# A helical minibinder on the strands and loops of uL14c

The surface that the binder covers on uL14c, a chloroplast large ribosomal subunit protein from flowering plants (Mesangiospermae), consists of β-strands and their adjoining loops. Aliphatic side chains lie there among charged and small polar ones.

Target sequence: MIQPQTYLNVADNSGARKLMCIRILGASNRRYAYIGDIVVAVIKEAVPNTTLERSEVIRAVIVRTCKELKRSNGIIIQYDDNAAVVIDKEGNPKGTRIFCAIARELRQLNFTKIVSLAPEVL

Starting binder, 78 residues: GDEEIDYLIIKAIQLTTRLRRTRSKREARRLIREIIRTIKRLRRAAKRSEDADEELKEIVKEITEIVLETIKRAIAAA

Predicted starting complex, target first:
Amino acid sequence: MIQPQTYLNVADNSGARKLMCIRILGASNRRYAYIGDIVVAVIKEAVPNTTLERSEVIRAVIVRTCKELKRSNGIIIQYDDNAAVVIDKEGNPKGTRIFCAIARELRQLNFTKIVSLAPEVL
Amino acid sequence: GDEEIDYLIIKAIQLTTRLRRTRSKREARRLIREIIRTIKRLRRAAKRSEDADEELKEIVKEITEIVLETIKRAIAAA
Repeated sequence: MIQPQTYLNVADNSGARKLMCIRILGASNRRYAYIGDIVVAVIKEAVPNTTLERSEVIRAVIVRTCKELKRSNGIIIQYDDNAAVVIDKEGNPKGTRIFCAIARELRQLNFTKIVSLAPEVL
Repeated sequence: GDEEIDYLIIKAIQLTTRLRRTRSKREARRLIREIIRTIKRLRRAAKRSEDADEELKEIVKEITEIVLETIKRAIAAA
């Protein structure tokens, strides 16, 4: 379950490696973030010599979750980790590549730029 | 309410990002003033929130610490 204090892997090449979730935006009655939610997070690990650095606060979109996803056809999808993609204020990814699979629900939630950068959409 | 808190957090992030990137001392001083005002509003809004629990207080505290560290670094670089 993704909530404040949950650590997230970064699924892009933005320069951030690990994030800690601080707040789930728009979630006044929800305690958990799901695929497509935007979170405010602090960078806990970053690649050296990039524009993003440790302790910087950023926004990110949840693209994988360890929580089971039950789809309308009865298939259950579960990812191996909780992962996010770093975004700018317009909602566009800061990186140019996305690593590993991301949830197909992201297209339906209008994250088409993120989906276009992913090697696999499950 | 929560929308005001979310707005103020986003604004603080945007201003802090600009402060990290600016090379202008005049702009840096303006941004620092604006950031401090934004943080004060965020802390006030968090105190008045109906959902003002320990989790929200901790989030506001962590954001405040990160922002103040950014301001401190910007002043030292000037």

Every structure here is computed, and each verdict rests on a predicted score for the interface, not on a measured affinity. Each round makes one substitution in the working design, the best binder so far.

## Helices 1 and 3 of the binder

Round 1 makes Ile13→Leu in helix 1. The starting binder cannot be placed reliably on the target, so Ile13 has no assignable partners. The variant ranks lower and is dropped. Its placement is also uncertain, leaving no structural explanation.

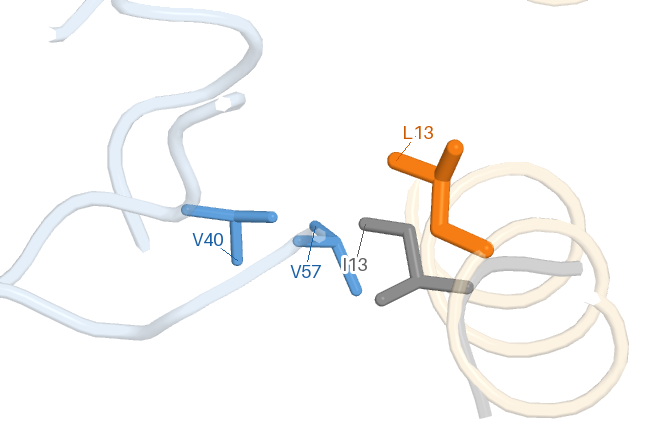
Ile13→Leu in superposed binders, with the old side chain gray, the new one orange, and target Val40 and Val57 blue. Throughout, dashed lines are the polar contacts of just the one model drawn; the text counts only contacts that most of the models share.

Round 2 tries Glu62→Ile in helix 3, exchanging an acid with unknown partners for a hydrocarbon. Predicted binding is about the same, and Glu62 stays. The binder still lacks a dependable position.

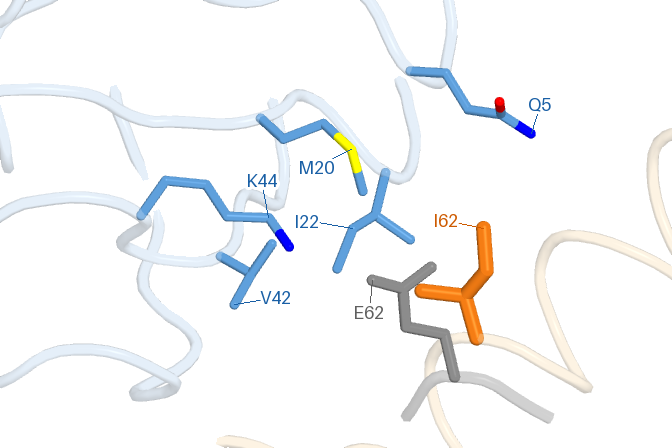
Glu62→Ile, with target Gln5, Met20, Ile22, Val42 and Lys44.

In round 3, Asp2→Asn removes a charge near the start of helix 1, where contacts are likewise undefined. By the model, this variant is less likely to bind, and it is set aside. Neither complex is certain enough to show why.

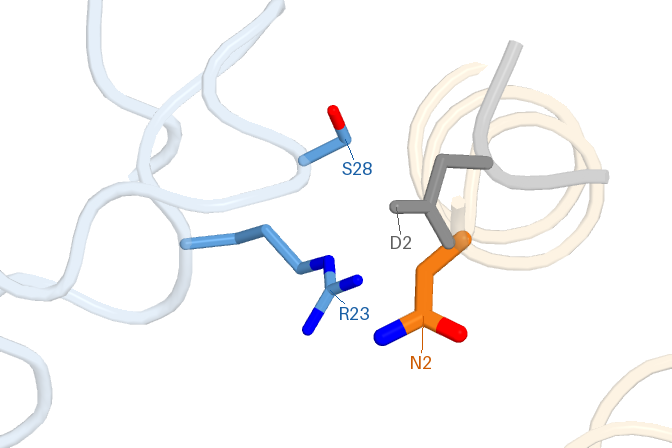
Asp2→Asn, with target Arg23 and Ser28.

Round 4 reverses a charge on helix 3 with Glu58→Arg, again at a residue without known partners. The variant is superior by the score and becomes the working design. The binder now takes a definite position, yet Arg58 makes no lasting contact with the target. Its effect may be indirect, perhaps through the balance of charges within the binder.

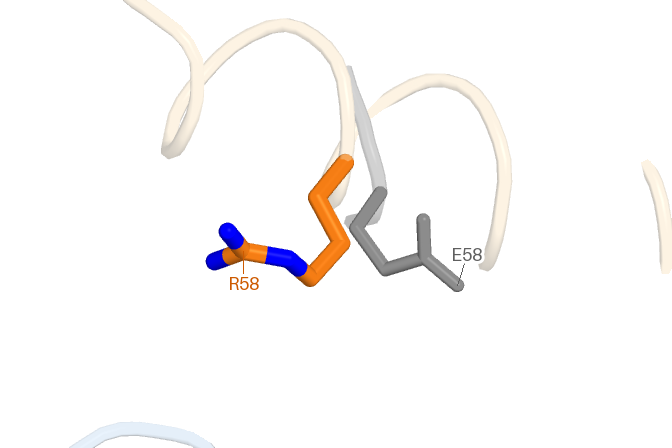
Glu58→Arg, with no target residue near enough to draw.

## Along the face of helix 1

Round 5 makes Gly1→Asp at the binder's amino terminus, where glycine just grazes target Ser28. The substitution is predicted to diminish binding and is not kept. Asp1 finds no stable partner, although losing so faint a contact hardly explains the result.

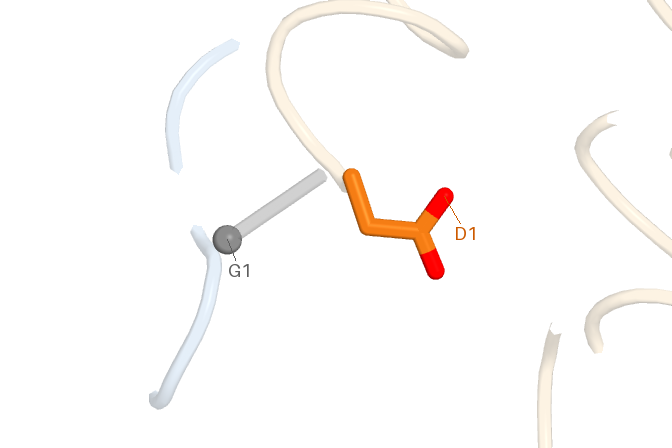
Gly1→Asp in superposed binders, with no target residue in drawing range.

Round 6 repeats Ile13→Leu, now with the isoleucine resting against target Val40 and Val57. The variant ranks far lower, so Ile13 remains. With leucine, the model can no longer place the binder reliably. The two side chains are isomers, which suggests that these valines select for shape as well as hydrophobicity.

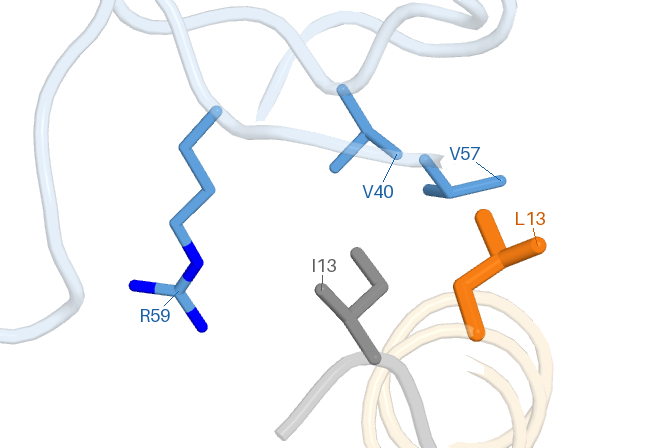
Ile13→Leu, with target Val40, Val57 and Arg59.

Round 7 introduces Asp6→Arg. The aspartate forms a salt bridge with target Arg23, lies against Leu25 and hydrogen-bonds to the backbone of Gly26. The variant is predicted to bind far more weakly and is discarded. No well-defined complex remains, plausibly because arginine faces a like charge and cannot replace the carboxylate as a hydrogen-bond acceptor.

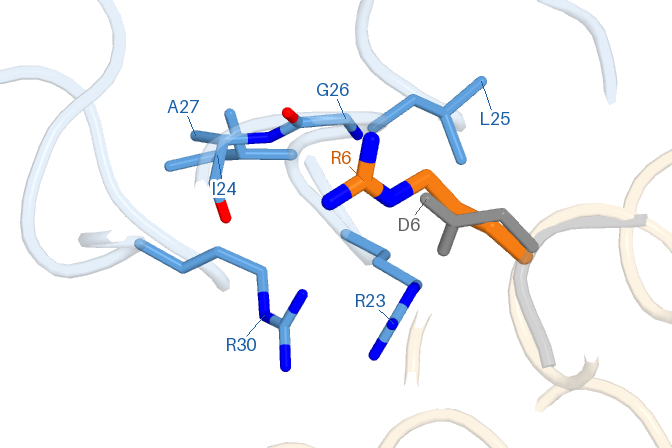
Asp6→Arg overlaid on the earlier complex, with target residues including Arg23, Leu25, Gly26 and Ala27.

In round 8, Ile10→Asp replaces a side chain that nestles against target Leu25 and Arg59. The result is far inferior by the score, and Ile10 is retained. The binder's position becomes uncertain. Aspartate could in principle pair with the arginine, but lost nonpolar contact and the cost of burying a charge probably outweigh any attraction.

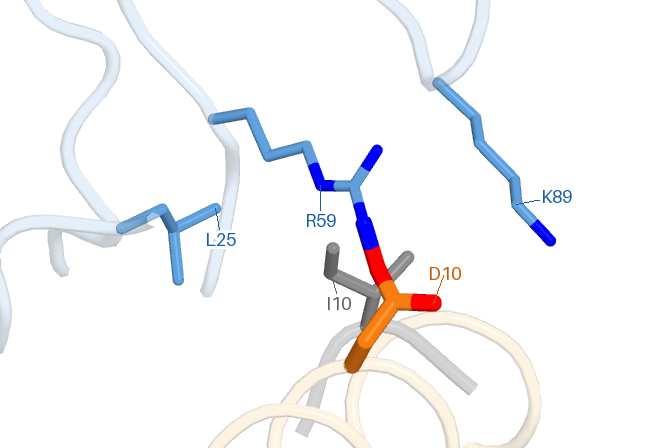
Ile10→Asp, with target Leu25, Arg59 and Lys89.

## Around target Arg23 and the adjoining loop

Round 9 makes Ile59→Gln on helix 3, where the isoleucine leans on target Ile22 and Arg23. The variant is predicted to bind far more tightly and is carried forward. Gln59 keeps both contacts and adds hydrogen bonds to Arg23 and the backbone of Ile22, while binder Glu62 also settles against Ile22. The amide appears to satisfy polar groups that a hydrocarbon could only cover.

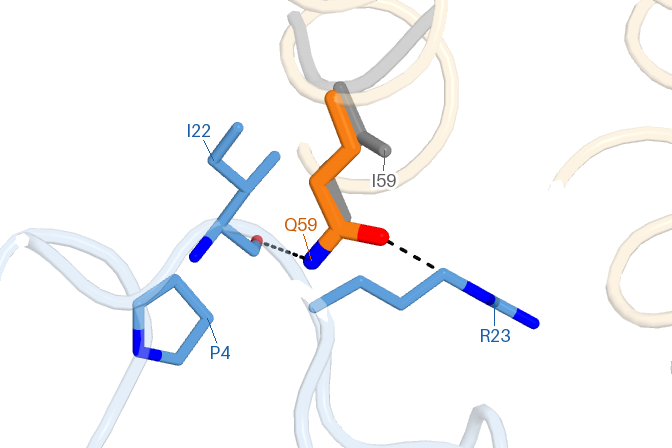
Ile59→Gln, with target Pro4, Ile22 and Arg23.

Round 10 tries Asp6→Glu, lengthening the acid that engages target Arg23, Leu25 and the Gly26 backbone. The model finds this variant much less likely to bind, and Asp6 stays. Glu6 makes the same set of interactions, so the contacts do not explain the loss. The extra methylene may impose strain or cost more conformational freedom.

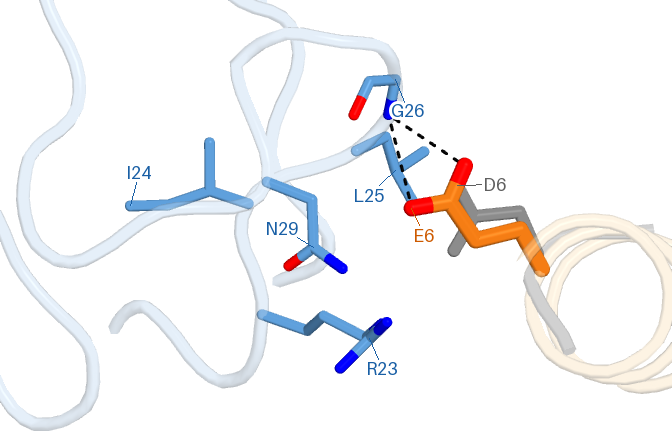
Asp6→Glu, with target Arg23, Ile24, Leu25, Gly26 and Asn29.

In round 11, Gln59→Trp puts an indole in place of the amide that touches and hydrogen-bonds to target Ile22 and Arg23. Predicted binding diminishes sharply, and glutamine is retained. The variant has no trustworthy docking arrangement. The rigid ring is probably too bulky to reproduce glutamine's polar contacts.

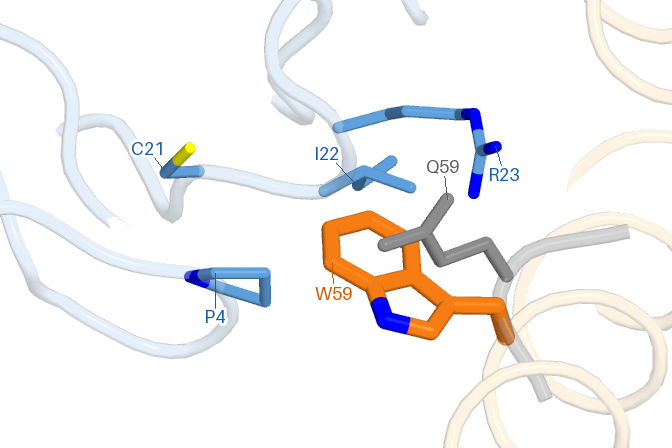
Gln59→Trp, with target Pro4, Cys21, Ile22 and Arg23.

Round 12 makes Asp2→Leu, removing an acid that touches target Ser28 and hydrogen-bonds to it. The substitution is predicted to boost binding and joins the working design. Leu2 lies against both Ala27 and Ser28 of the target loop. Binder Glu3 now touches Ala27, binder Asp6 hydrogen-bonds to that alanine's backbone, and the backbone of binder Asp51 bonds to target Asn29. Meanwhile, binder Gln59 loses its hydrogen bond to the target's Ile22 backbone.

Nonpolar contact and a closer fit to the loop seem likelier causes than charge removal alone, since asparagine did not help here, albeit in the starting design.

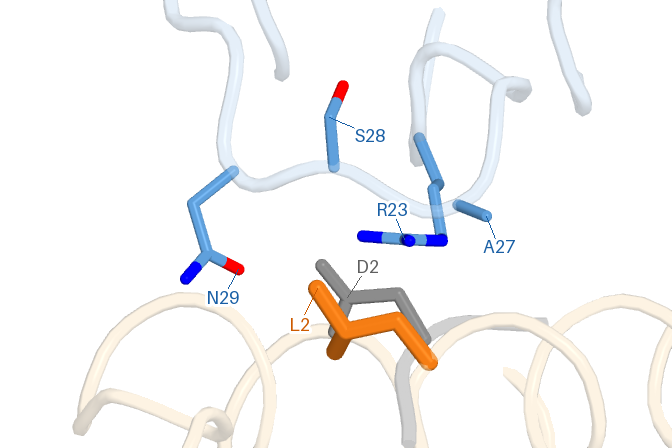
Asp2→Leu, with target Arg23, Ala27, Ser28 and Asn29.

## The far end of helix 3 and the body of helix 1

Round 13 introduces Thr70→Asp in helix 3, at a residue with no persistent target partner. The ranking is essentially unchanged, and Thr70 is kept. Aspartate does not engage the target either, which may be why the charge is tolerated.

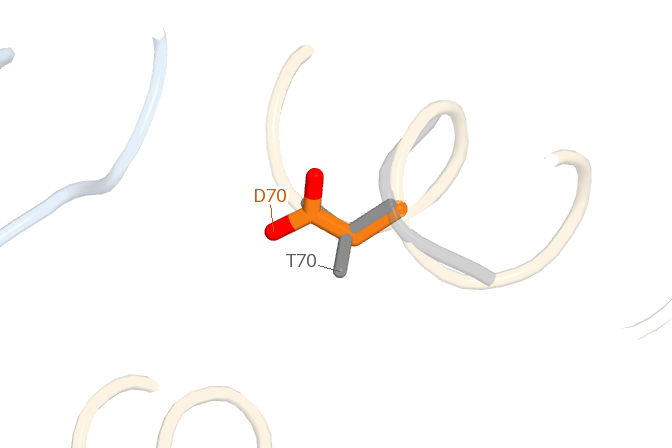
Thr70→Asp, with no target residue close enough to show.

Round 14 revisits Asp6→Glu, now that the aspartate bonds to the backbone of both target Gly26 and Ala27 while contacting Arg23 and Leu25. The variant ranks far lower and is dropped. This time the model cannot settle on a complex. Taken with the earlier glutamate and arginine variants, the result suggests that the site needs both aspartate's charge and its short reach.

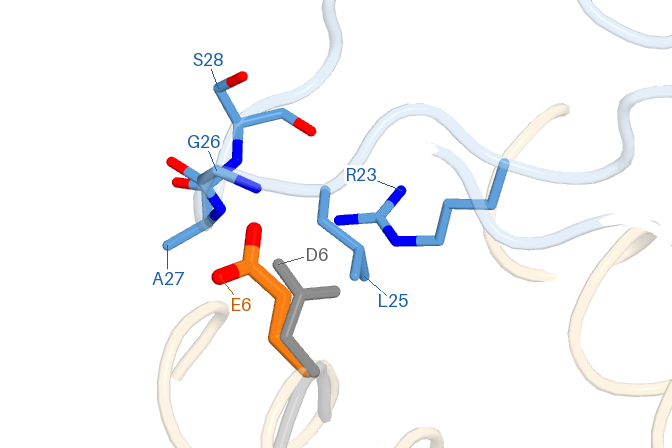
Asp6→Glu overlaid on the earlier complex, with target Arg23 and Leu25 through Ser28.

In round 15, Ile13→Asn places an amide where isoleucine spans target Val40 and Val57. Binding is predicted to be weaker, so Ile13 stays. Asn13 still touches Val57 but loses Val40. As with leucine, the likely shortcoming is a poorer fit across the two valines, here with a polar group facing hydrocarbon.

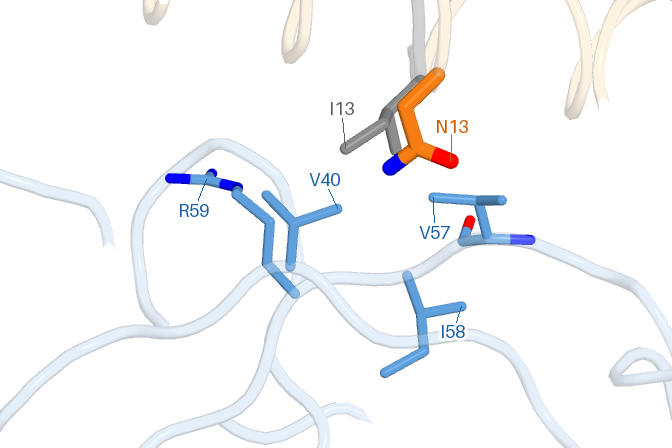
Ile13→Asn, with target Val40, Val57, Ile58 and Arg59.

Round 16 makes Gln14→Asp, where glutamine rests against target Lys89. The variant is about level by the score and is not adopted. Asp14 forms a salt bridge with Lys89, and binder Ile63 gains contact with target Val40. The ion pair may do little more than repay the cost of displacing water from both charges.

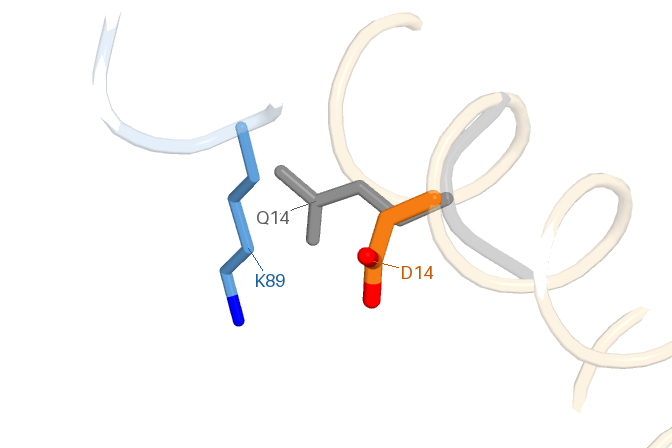
Gln14→Asp, with target Lys89.

## The interface as a whole

The best design carries Asp2→Leu/Glu58→Arg/Ile59→Gln. It ranks far higher than the starting binder, and its interface is predicted with confidence.

Final sequence: GLEEIDYLIIKAIQLTTRLRRTRSKREARRLIREIIRTIKRLRRAAKRSEDADEELKRQVKEITEIVLETIKRAIAAA

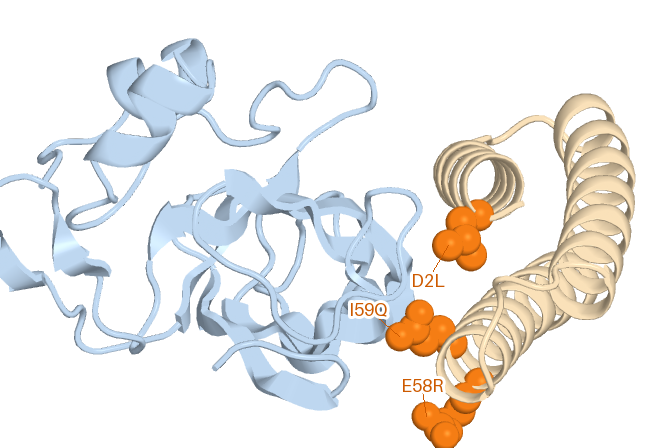
The final complex, with the target pale blue, the binder pale orange, and the side chains from Asp2→Leu/Glu58→Arg/Ile59→Gln as orange spheres.

The predictions favor a binder that covers the target's aliphatic residues with closely fitting hydrocarbon. On helix 1, Ile10 meets target Leu25, and Ile13 spans target Val40 and Val57. Binder Ile9, Ile63 and Ile66 extend this cover, though their contributions are untested.

Around target Arg23, the model prefers precise polar partners: a short acid at binder position 6, which also bonds to the loop backbone, and a flexible amide at position 59. It also favors leucine at position 2, against target Ala27 and Ser28, and arginine at 58, for reasons the contacts leave open.

The substitutions to avoid, by these predictions, are a longer or positive side chain at binder position 6, an acid at 1 or 10, leucine or asparagine at 13, and a bulky aromatic at 59. An added salt bridge to target Lys89 brings no clear computed gain.